The surface that this antibody Fv covers on its target, an Hfq-related domain-containing protein from Gloeobacterales, is a patch of strands and adjoining loops. The heavy chain lies over an arginine-rich side, and the light chain follows a strand and reaches a small, glycine-rich turn. Every structure and effect described here is a computer prediction, with no binding measurements behind it.

Target sequence: MSPLDLSLPSTRYLQTLIRDQVPVQLTTLTGENLNGRLRWQDGECLCLACGDGEILLWRSAVATVRPRIA

Starting antibody: VH: QVQLQQPGAELVMPGASVKLSCKASGYTFTKYIMHWVKQRPGEGLEWIGEINTKEGYTNDNQKFKGKATLTVDKSSSTAYMQLSSLTSEDSAVYYCARELSPKEDSYAMSYWGQGTSVTVSS VL: DIQMTQSPSSLSASLGGKVTITCKASQDINKYLAWYQHKPGKGPRLLIHYASRLQPGIPSRFSGSGSGRDYSFSISNLEPVDIATYYCLQTNSDSTFGAGTKLELK

Modelled complex:
Amino acid sequence: MSPLDLSLPSTRYLQTLIRDQVPVQLTTLTGENLNGRLRWQDGECLCLACGDGEILLWRSAVATVRPRIA
Amino acid sequence: QVQLQQPGAELVMPGASVKLSCKASGYTFTKYIMHWVKQRPGEGLEWIGEINTKEGYTNDNQKFKGKATLTVDKSSSTAYMQLSSLTSEDSAVYYCARELSPKEDSYAMSYWGQGTSVTVSS
Amino acid sequence: DIQMTQSPSSLSASLGGKVTITCKASQDINKYLAWYQHKPGKGPRLLIHYASRLQPGIPSRFSGSGSGRDYSFSISNLEPVDIATYYCLQTNSDSTFGAGTKLELK
Repeated sequence: MSPLDLSLPSTRYLQTLIRDQVPVQLTTLTGENLNGRLRWQDGECLCLACGDGEILLWRSAVATVRPRIA
Repeated sequence: QVQLQQPGAELVMPGASVKLSCKASGYTFTKYIMHWVKQRPGEGLEWIGEINTKEGYTNDNQKFKGKATLTVDKSSSTAYMQLSSLTSEDSAVYYCARELSPKEDSYAMSYWGQGTSVTVSS
Repeated sequence: DIQMTQSPSSLSASLGGKVTITCKASQDINKYLAWYQHKPGKGPRLLIHYASRLQPGIPSRFSGSGSGRDYSFSISNLEPVDIATYYCLQTNSDSTFGAGTKLELK
């Protein structure tokens, strides 16, 4: 498991989305667009809260994370 | 009062393009996603796409890629949809619709325009 | 993409009665399901979102429920103003409307 690297601007940006509970649209490499809020991250994964549940996504399977609007 | 103003009708020629407008008022335009929806005569509602009015990013139904282009003009609080290479299949009513507040965590469309009836002449 | 199967395609019901419309998604949509009323010449009207949350100003005789892939919508104490076409909309991944249900009064 890779440790979370706080020196990366991408990691810090994701931290702000998590901290502020920003609604996001996450697009996977397969082209699926998922709506939700990021709950946590670690070195390999993002956790997307969707409805009453959560989806664990490996960073390598994620194409984009965009604020829906904030 | 939230309002989305759309022109009532557009008559256009086959092969041409048309740019449909949706002027928003009564709220902060850049704080809500705008959607576009198509309805052909006698048919159901069909989602075309959505635009982040603050950043300009779009997410389009695959069926409409190459057909519909979504844009915004923040200074006039107006969303636009351009339809290109018009055919009779594009004759329909087109709605703009504002998404619910992000706080709702629902992503449903809450306020709708009255629709623009596009007729592609034969 | 997520497909929505809406049933029935049309309904005929009596004043004061109750109707139920269903939508089945091709995959779990996590309660991201809305219901709309659409009358000719007007924009659609949002009735319910997140499966069961009634919009402000919508009468309580409208209700929705469901989870996973299976959702239902009911109108009780039918009134003449309820003559319309009703659509479900999933918003979990992009957006997809159901095919619609035309409601007529007997």

Residues are numbered sequentially along each chain. The starting antibody serves as the first lead.

## Design 1: CDR-H2 and CDR-L3

Heavy K54R + heavy Y57N + light T91S alters residues that rest on target I69, rest on target R66 and make a backbone hydrogen bond to target N35, respectively. The set leaves predicted affinity about as it is, and the lead stays. Heavy R54 only grazes target I69 and A70, while the other contacts persist. A backbone bond can survive a change of side chain.

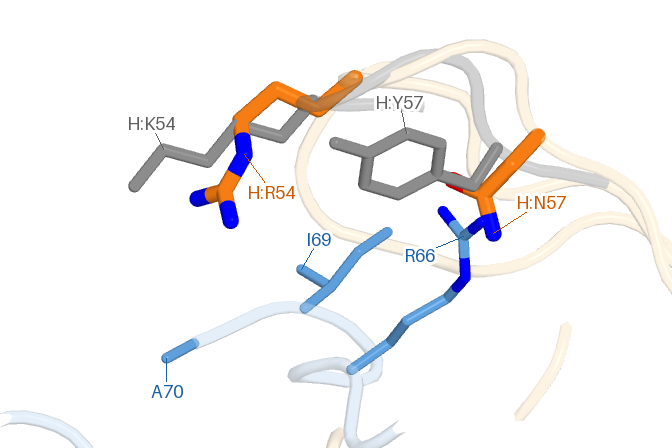
Heavy K54R + Y57N beside target R66, I69 and A70, with old side chains gray, new ones orange and target residues blue. Dashes in these pictures mark polar contacts in a single prediction; the text follows the consensus of the predictions, so the two can differ.

## Design 2: CDR-L1 and CDR-L3

In light Q27K + S93N, the old glutamine brushes target E32 and the serine hydrogen-bonds to the backbone of target N33. The pair makes modelled binding little different and is not kept. Light K27 forms a salt bridge with target E32, and light N93 keeps the bond while adding contact with target L34. Peripheral salt bridges often earn little, since water competes for both charges.

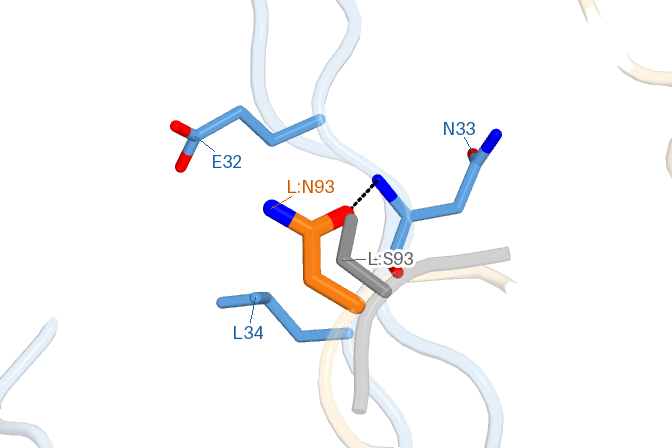
Light S93N with target E32, N33 and L34.

## Design 3: CDR-H3

Heavy D105Q + Y107L replaces an aspartate paired with target R37 and a ring lying against target N35 and R68. The change seems to do almost nothing to predicted binding, so the lead stands. Heavy Q105 loses the salt bridge, heavy L107 retains the packing, and light N30 gains contacts with target G51 and D52. The bridge may be dispensable, or those gains may offset it.

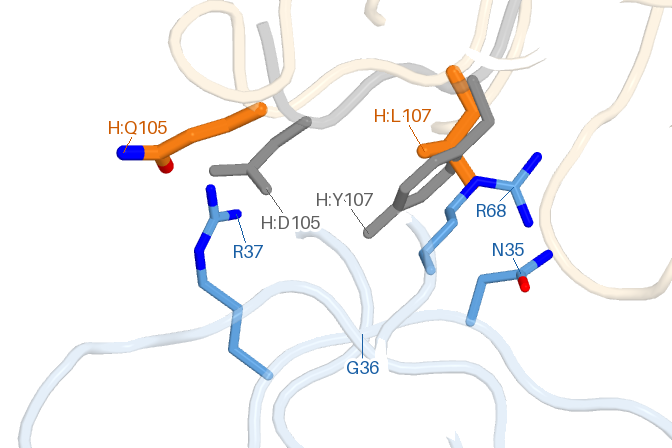
Heavy D105Q + Y107L with target N35, G36, R37 and R68.

## Design 4: CDR-H1, CDR-H2 and CDR-L3

Consider heavy I33E + heavy N52K + light D94L. The old heavy residues both meet target I69, with the isoleucine also against target R68 and the asparagine bonded to the backbone of target P67 and R68. The light aspartate hydrogen-bonds to target N33. Predicted binding worsens sharply, and the design is dropped. No reliable pose emerges, so we can only suspect that new charges suit the surface around target I69 poorly.

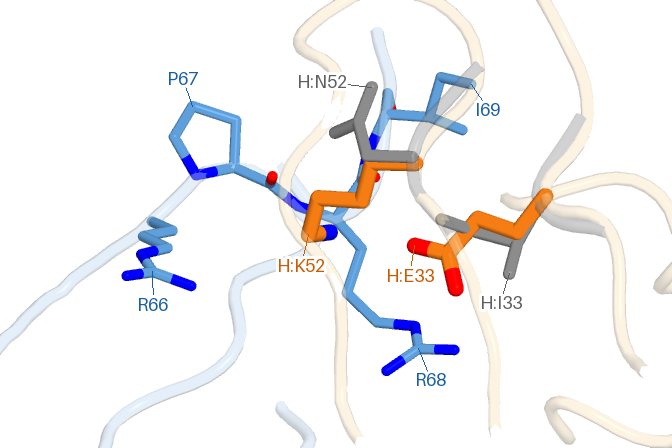
Heavy I33E + N52K laid onto the earlier design's pose, near target R66, P67, R68 and I69.

## Design 5: CDR-H3 and CDR-L3

Heavy Y107F + light T91S removes a hydroxyl from the ring against target N35 and R68, and a methyl from the residue whose backbone binds target N35. Predicted affinity improves, and this becomes the current lead. Both residues keep their contacts. Light Q27 gains a hydrogen bond to target E32, while heavy E50 and N59 lose contacts with target Q25. The trimmed side chains may fit more easily around target N35, though neither is tested alone.

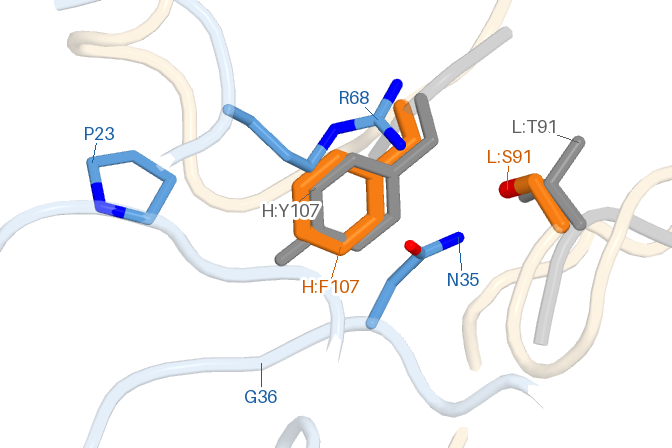
Heavy Y107F + light T91S with target P23, N35, G36 and R68.

## Design 6: Two neighbors of target R68

Heavy I33V + E99K shortens a side chain that sits against target R68 and I69 and reverses a charge paired with target R68. The pair makes predicted binding much weaker and is discarded. The complex has no dependable pose. Lysine facing arginine is the likelier culprit, although lost packing could contribute.

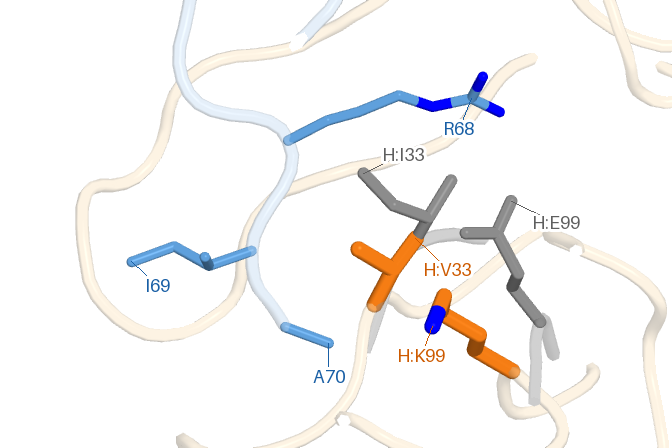
Heavy I33V + E99K near target R68, I69 and A70.

## Design 7: CDR-H1 and CDR-L3

In heavy K31I + heavy I33Q + light N92T, the old residues skim target I69, lie against target R68 and I69, and pair backbones with target N35, respectively. The change seems to hurt modelled binding and is not adopted. Light T92 keeps the backbone pairing, but heavy Q33 no longer packs against target I69, and light D94 loses its bond to target N33. Giving up hydrophobic contact with target I69 is one plausible cost.

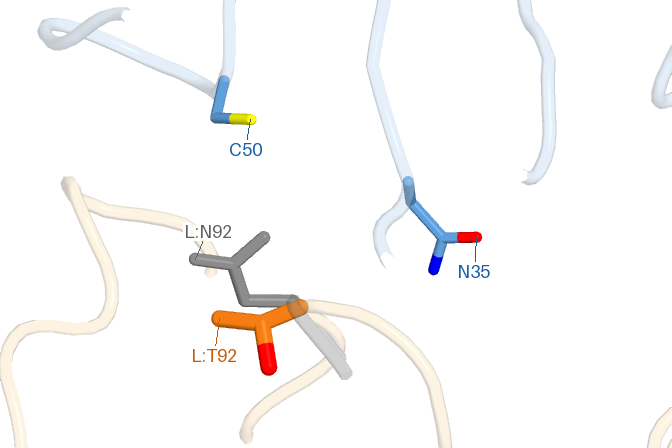
Light N92T with target N35 and C50.

## Design 8: CDR-H2

Consider heavy E50L + T53N, where the glutamate forms a salt bridge with target R68 and the threonine just reaches target I69. Predicted binding worsens, and the lead holds. Heavy L50 hardly meets target R68, and heavy N53 has no lasting contact. A bulky nonpolar group may be an awkward neighbor for the arginine, though the second substitution could share the blame.

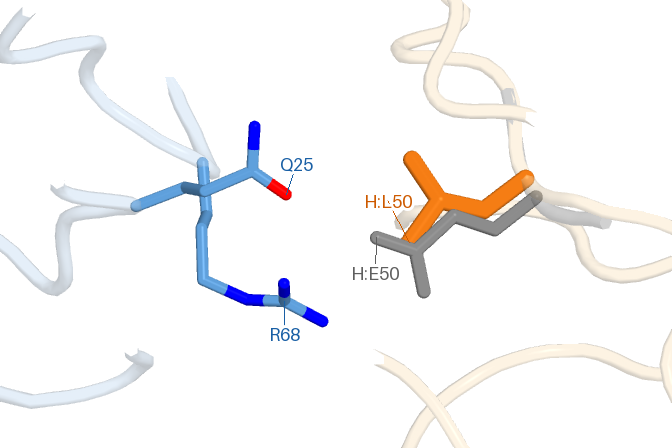
Heavy E50L with target Q25 and R68.

## Design 9: CDR-H1 and CDR-L1

Heavy Y32D + light K31R replaces a tyrosine at the fringe of target I69 and a lysine salt-bridged to target D52. It weakens predicted affinity and is set aside. Heavy D32 makes no stable contact. Light R31 still lies against target D52 but forms no bridge, which suggests that a positive charge also needs the right geometry here.

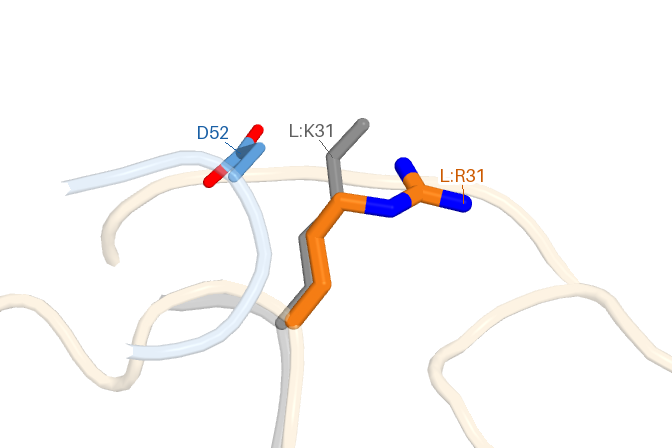
Light K31R with target D52.

## Design 10: CDR-H2 and CDR-L3

Heavy Y57H + light N92L + light D94N changes a ring now only grazing target R66, a backbone partner of target N35 and a hydrogen-bond partner of target N33. The trio makes predicted binding stronger and becomes the current lead. Heavy H57 settles against target R66, and light N94 keeps its bond without a charge. Light L92 preserves the backbone pairing and adds contact with target C50, whose fairly nonpolar side chain should suit leucine. The credit cannot be divided among the three.

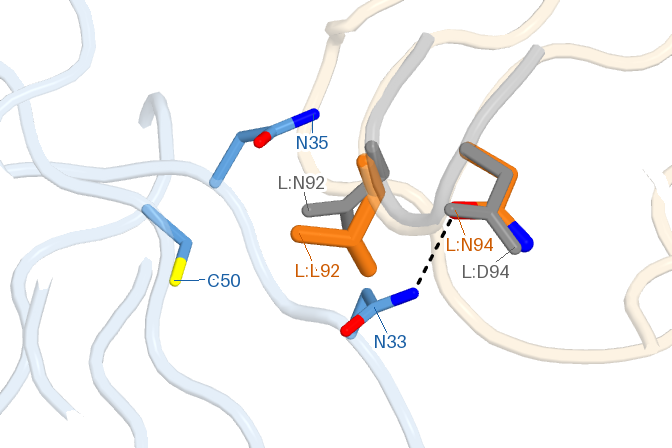
Light N92L + D94N with target N33, N35 and C50.

## Design 11: CDR-H1, CDR-H3 and CDR-L3

In heavy K31S + heavy P102A + light L92N, the lysine brushes target I69, the proline's backbone binds target R37, and the leucine meets target N35 and C50. The change seems to hurt predicted binding, so the lead is retained. Heavy A102 keeps its backbone bond and reaches target P23, but light N92 gives up target C50, and light N30 loses its bonds to the turn. This fits a useful role for leucine, although removing proline may also loosen CDR-H3.

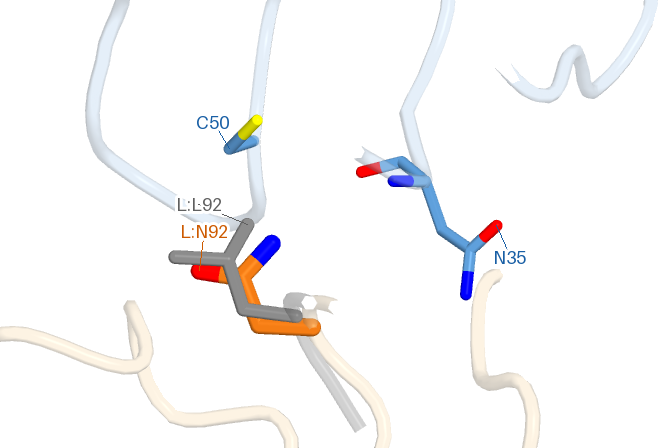
Light L92N with target N35 and C50.

## Design 12: CDR-H2, CDR-L1 and CDR-L3

Consider heavy E50A + light Y32W + light S93G. The glutamate binds target Q25 and R68, the tyrosine covers target C50 and G51 and bonds to the latter's backbone, and the serine bonds to the backbone of target N33. Modelled binding stays roughly level, as does the choice of lead. Heavy A50 loses its contacts and light G93 bonds to target N35 instead. Light W32 trades its hydrogen bond for added packing on target N35 and G36. The larger ring may compensate, so the heavy E50 bridge appears replaceable.

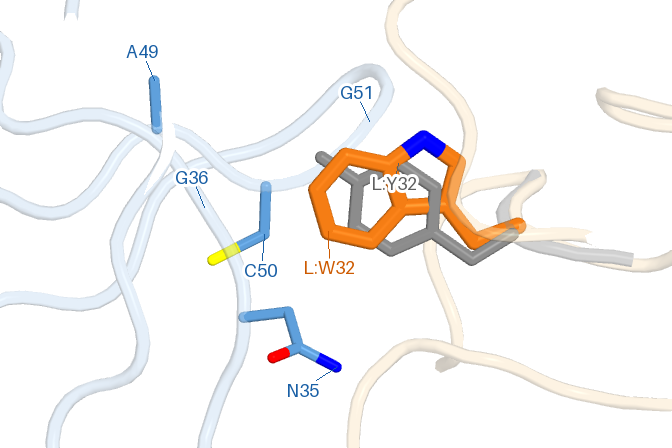
Light Y32W with target N35, G36, A49, C50 and G51.

## Design 13: CDR-H3 and CDR-L3

Heavy E99R + light S93K replaces a salt-bridge partner of target R68 and a serine bonded to the backbone of target N33. It greatly weakens predicted affinity and is rejected. Light K93 gains a bridge to target E32, but heavy R99 puts a positive charge close to target R68. Both designs with a basic residue at heavy 99 fare very poorly, pointing to repulsion in place of attraction.

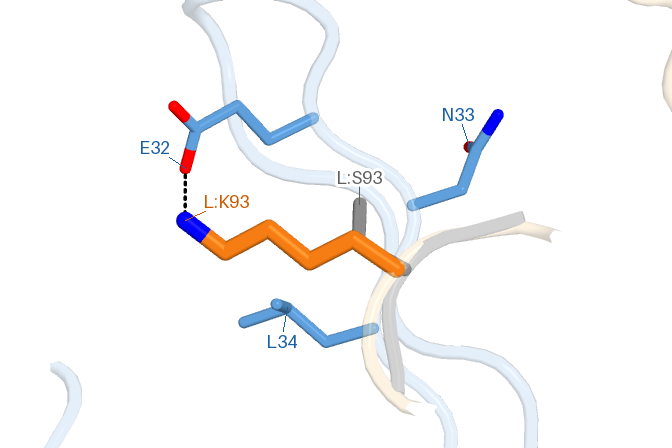
Light S93K with target E32, N33 and L34.

## Design 14: CDR-H2 and CDR-L1

Heavy E55Y + light K31N changes a glutamate with no persistent target contact and the lysine paired with target D52. The pair makes computed binding weaker and is not kept. Heavy Y55 also stays clear of the target, while light N31 offers target D52 only a hydrogen bond. As with arginine here, the missing salt bridge is a likely cost.

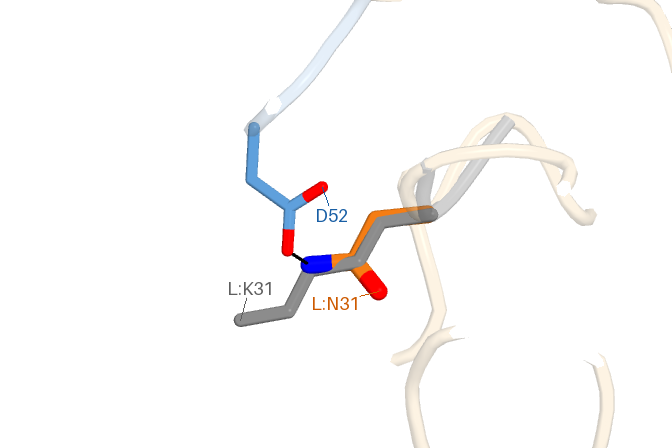
Light K31N with target D52.

## Design 15: CDR-H2 and CDR-L3

Heavy E55D + light S95P alters two residues that have no regular contact with the target. The change seems to help predicted binding, and the design becomes the current lead. Neither new residue engages the target, and some contacts elsewhere fade, including the bond from light S93 to target N33. The contacts do not explain the gain, though proline might steady CDR-L3.

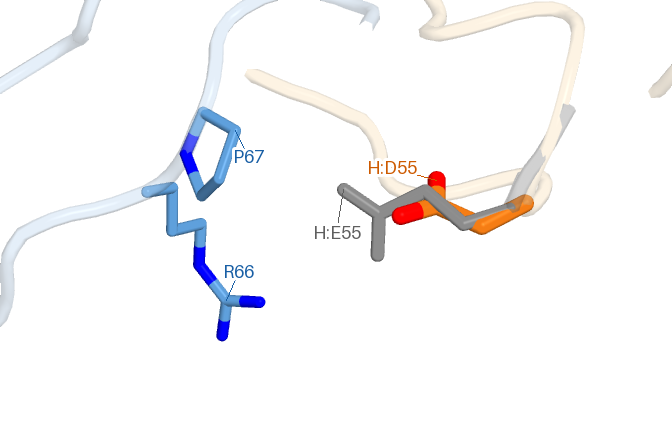
Heavy E55D with target R66 and P67.

## Design 16: CDR-L1 and CDR-L2

Consider light N30D + Y50F. The asparagine bonds to the backbones of target C50 and D52, while the tyrosine rests on target G51 and bonds to the backbone of target D52. Predicted binding worsens, and both substitutions are dropped. Light D30 loses the bond to target C50 and brings a like charge near target D52. Light F50 still packs but has no hydroxyl to donate. Either effect could be responsible.

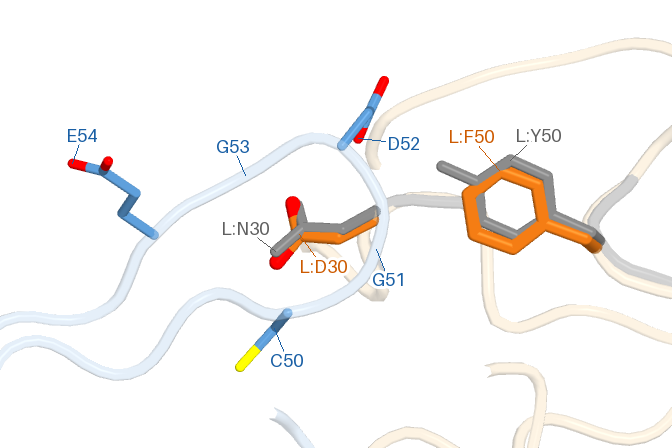
Light N30D + Y50F with target C50, G51, D52, G53 and E54.

## Design 17: CDR-L2 and CDR-L3

Light Y50R + S93N replaces that same tyrosine at target G51 and D52, along with a serine now only skimming target N33 to N35. Predicted affinity falls steeply, and the lead is unchanged. Light R50 keeps contact with target G51 and gains a salt bridge to target D52, while light N93 makes only glancing contacts. Like phenylalanine, arginine loses the bond to the target backbone, which may matter, but the contacts do not account for so large a drop.

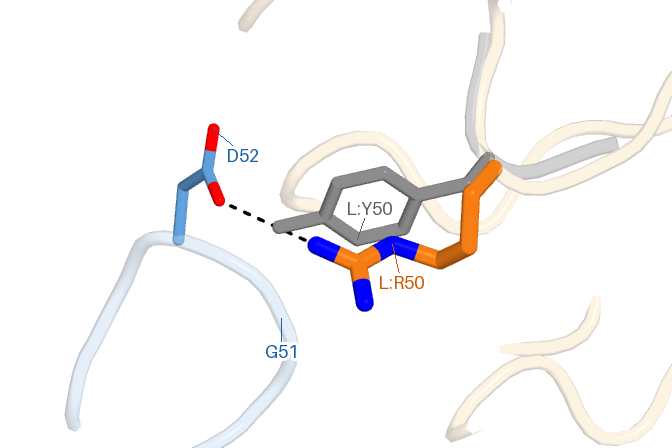
Light Y50R with target G51 and D52.

## Design 18: CDR-H3 and CDR-L3

Heavy F107W + light S91G enlarges a ring nestled against target P23, N35, G36 and R68 and strips the side chain from a backbone partner of target N35. The pair makes predicted binding weaker and is not adopted. Light G91 keeps its bond, but heavy W107 loses target G36, and light K31 loses its bridge to target D52. The bigger ring or more flexible backbone may shift the fit.

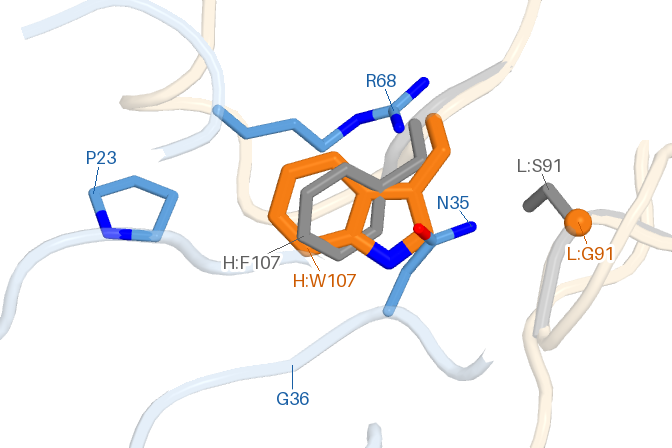
Heavy F107W + light S91G with target P23, N35, G36 and R68.

## What the target wants

Design 15 is the best overall, predicted to bind far better than the start, with a confidently modelled interface. It carries heavy E55D + Y57H + Y107F and light T91S + N92L + D94N + S95P.

Final antibody: VH: QVQLQQPGAELVMPGASVKLSCKASGYTFTKYIMHWVKQRPGEGLEWIGEINTKDGHTNDNQKFKGKATLTVDKSSSTAYMQLSSLTSEDSAVYYCARELSPKEDSFAMSYWGQGTSVTVSS VL: DIQMTQSPSSLSASLGGKVTITCKASQDINKYLAWYQHKPGKGPRLLIHYASRLQPGIPSRFSGSGSGRDYSFSISNLEPVDIATYYCLQSLSNPTFGAGTKLELK

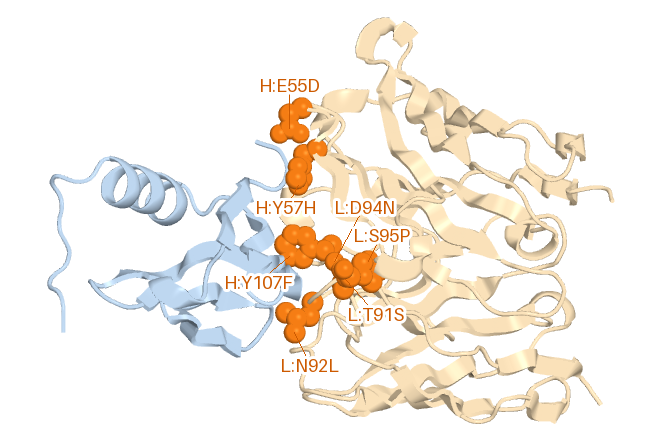
The whole final complex, with the target pale blue, the binder pale orange and side chains that differ from the start as orange spheres.

On the heavy side, the predictions favor glutamate at heavy 99 facing target R68, isoleucine at heavy 33 against target R68 and I69, and a neutral asparagine at heavy 52. Phenylalanine at heavy 107 fits among target P23, N35, G36 and R68, and histidine at heavy 57 suits target R66. The bridges from heavy E50 to target R68 and heavy D105 to target R37 look more negotiable.

On the light side, they favor backbone bonds from light 91 and 92 to target N35, with serine at the first and leucine at the second to reach target C50. Asparagine at light 94 serves target N33. The turn at target C50 to D52 is best met by light N30, light K31, an aromatic ring at light 32 and tyrosine at light 50.

Since substitutions are tested in groups, these preferences are inferences. The predictions argue against positive charge at heavy 99, polar replacements at heavy 33, negative charge at light 30, and giving up the light K31 salt bridge or the light Y50 hydrogen bond. Adding a salt bridge elsewhere is no guarantee of better predicted binding.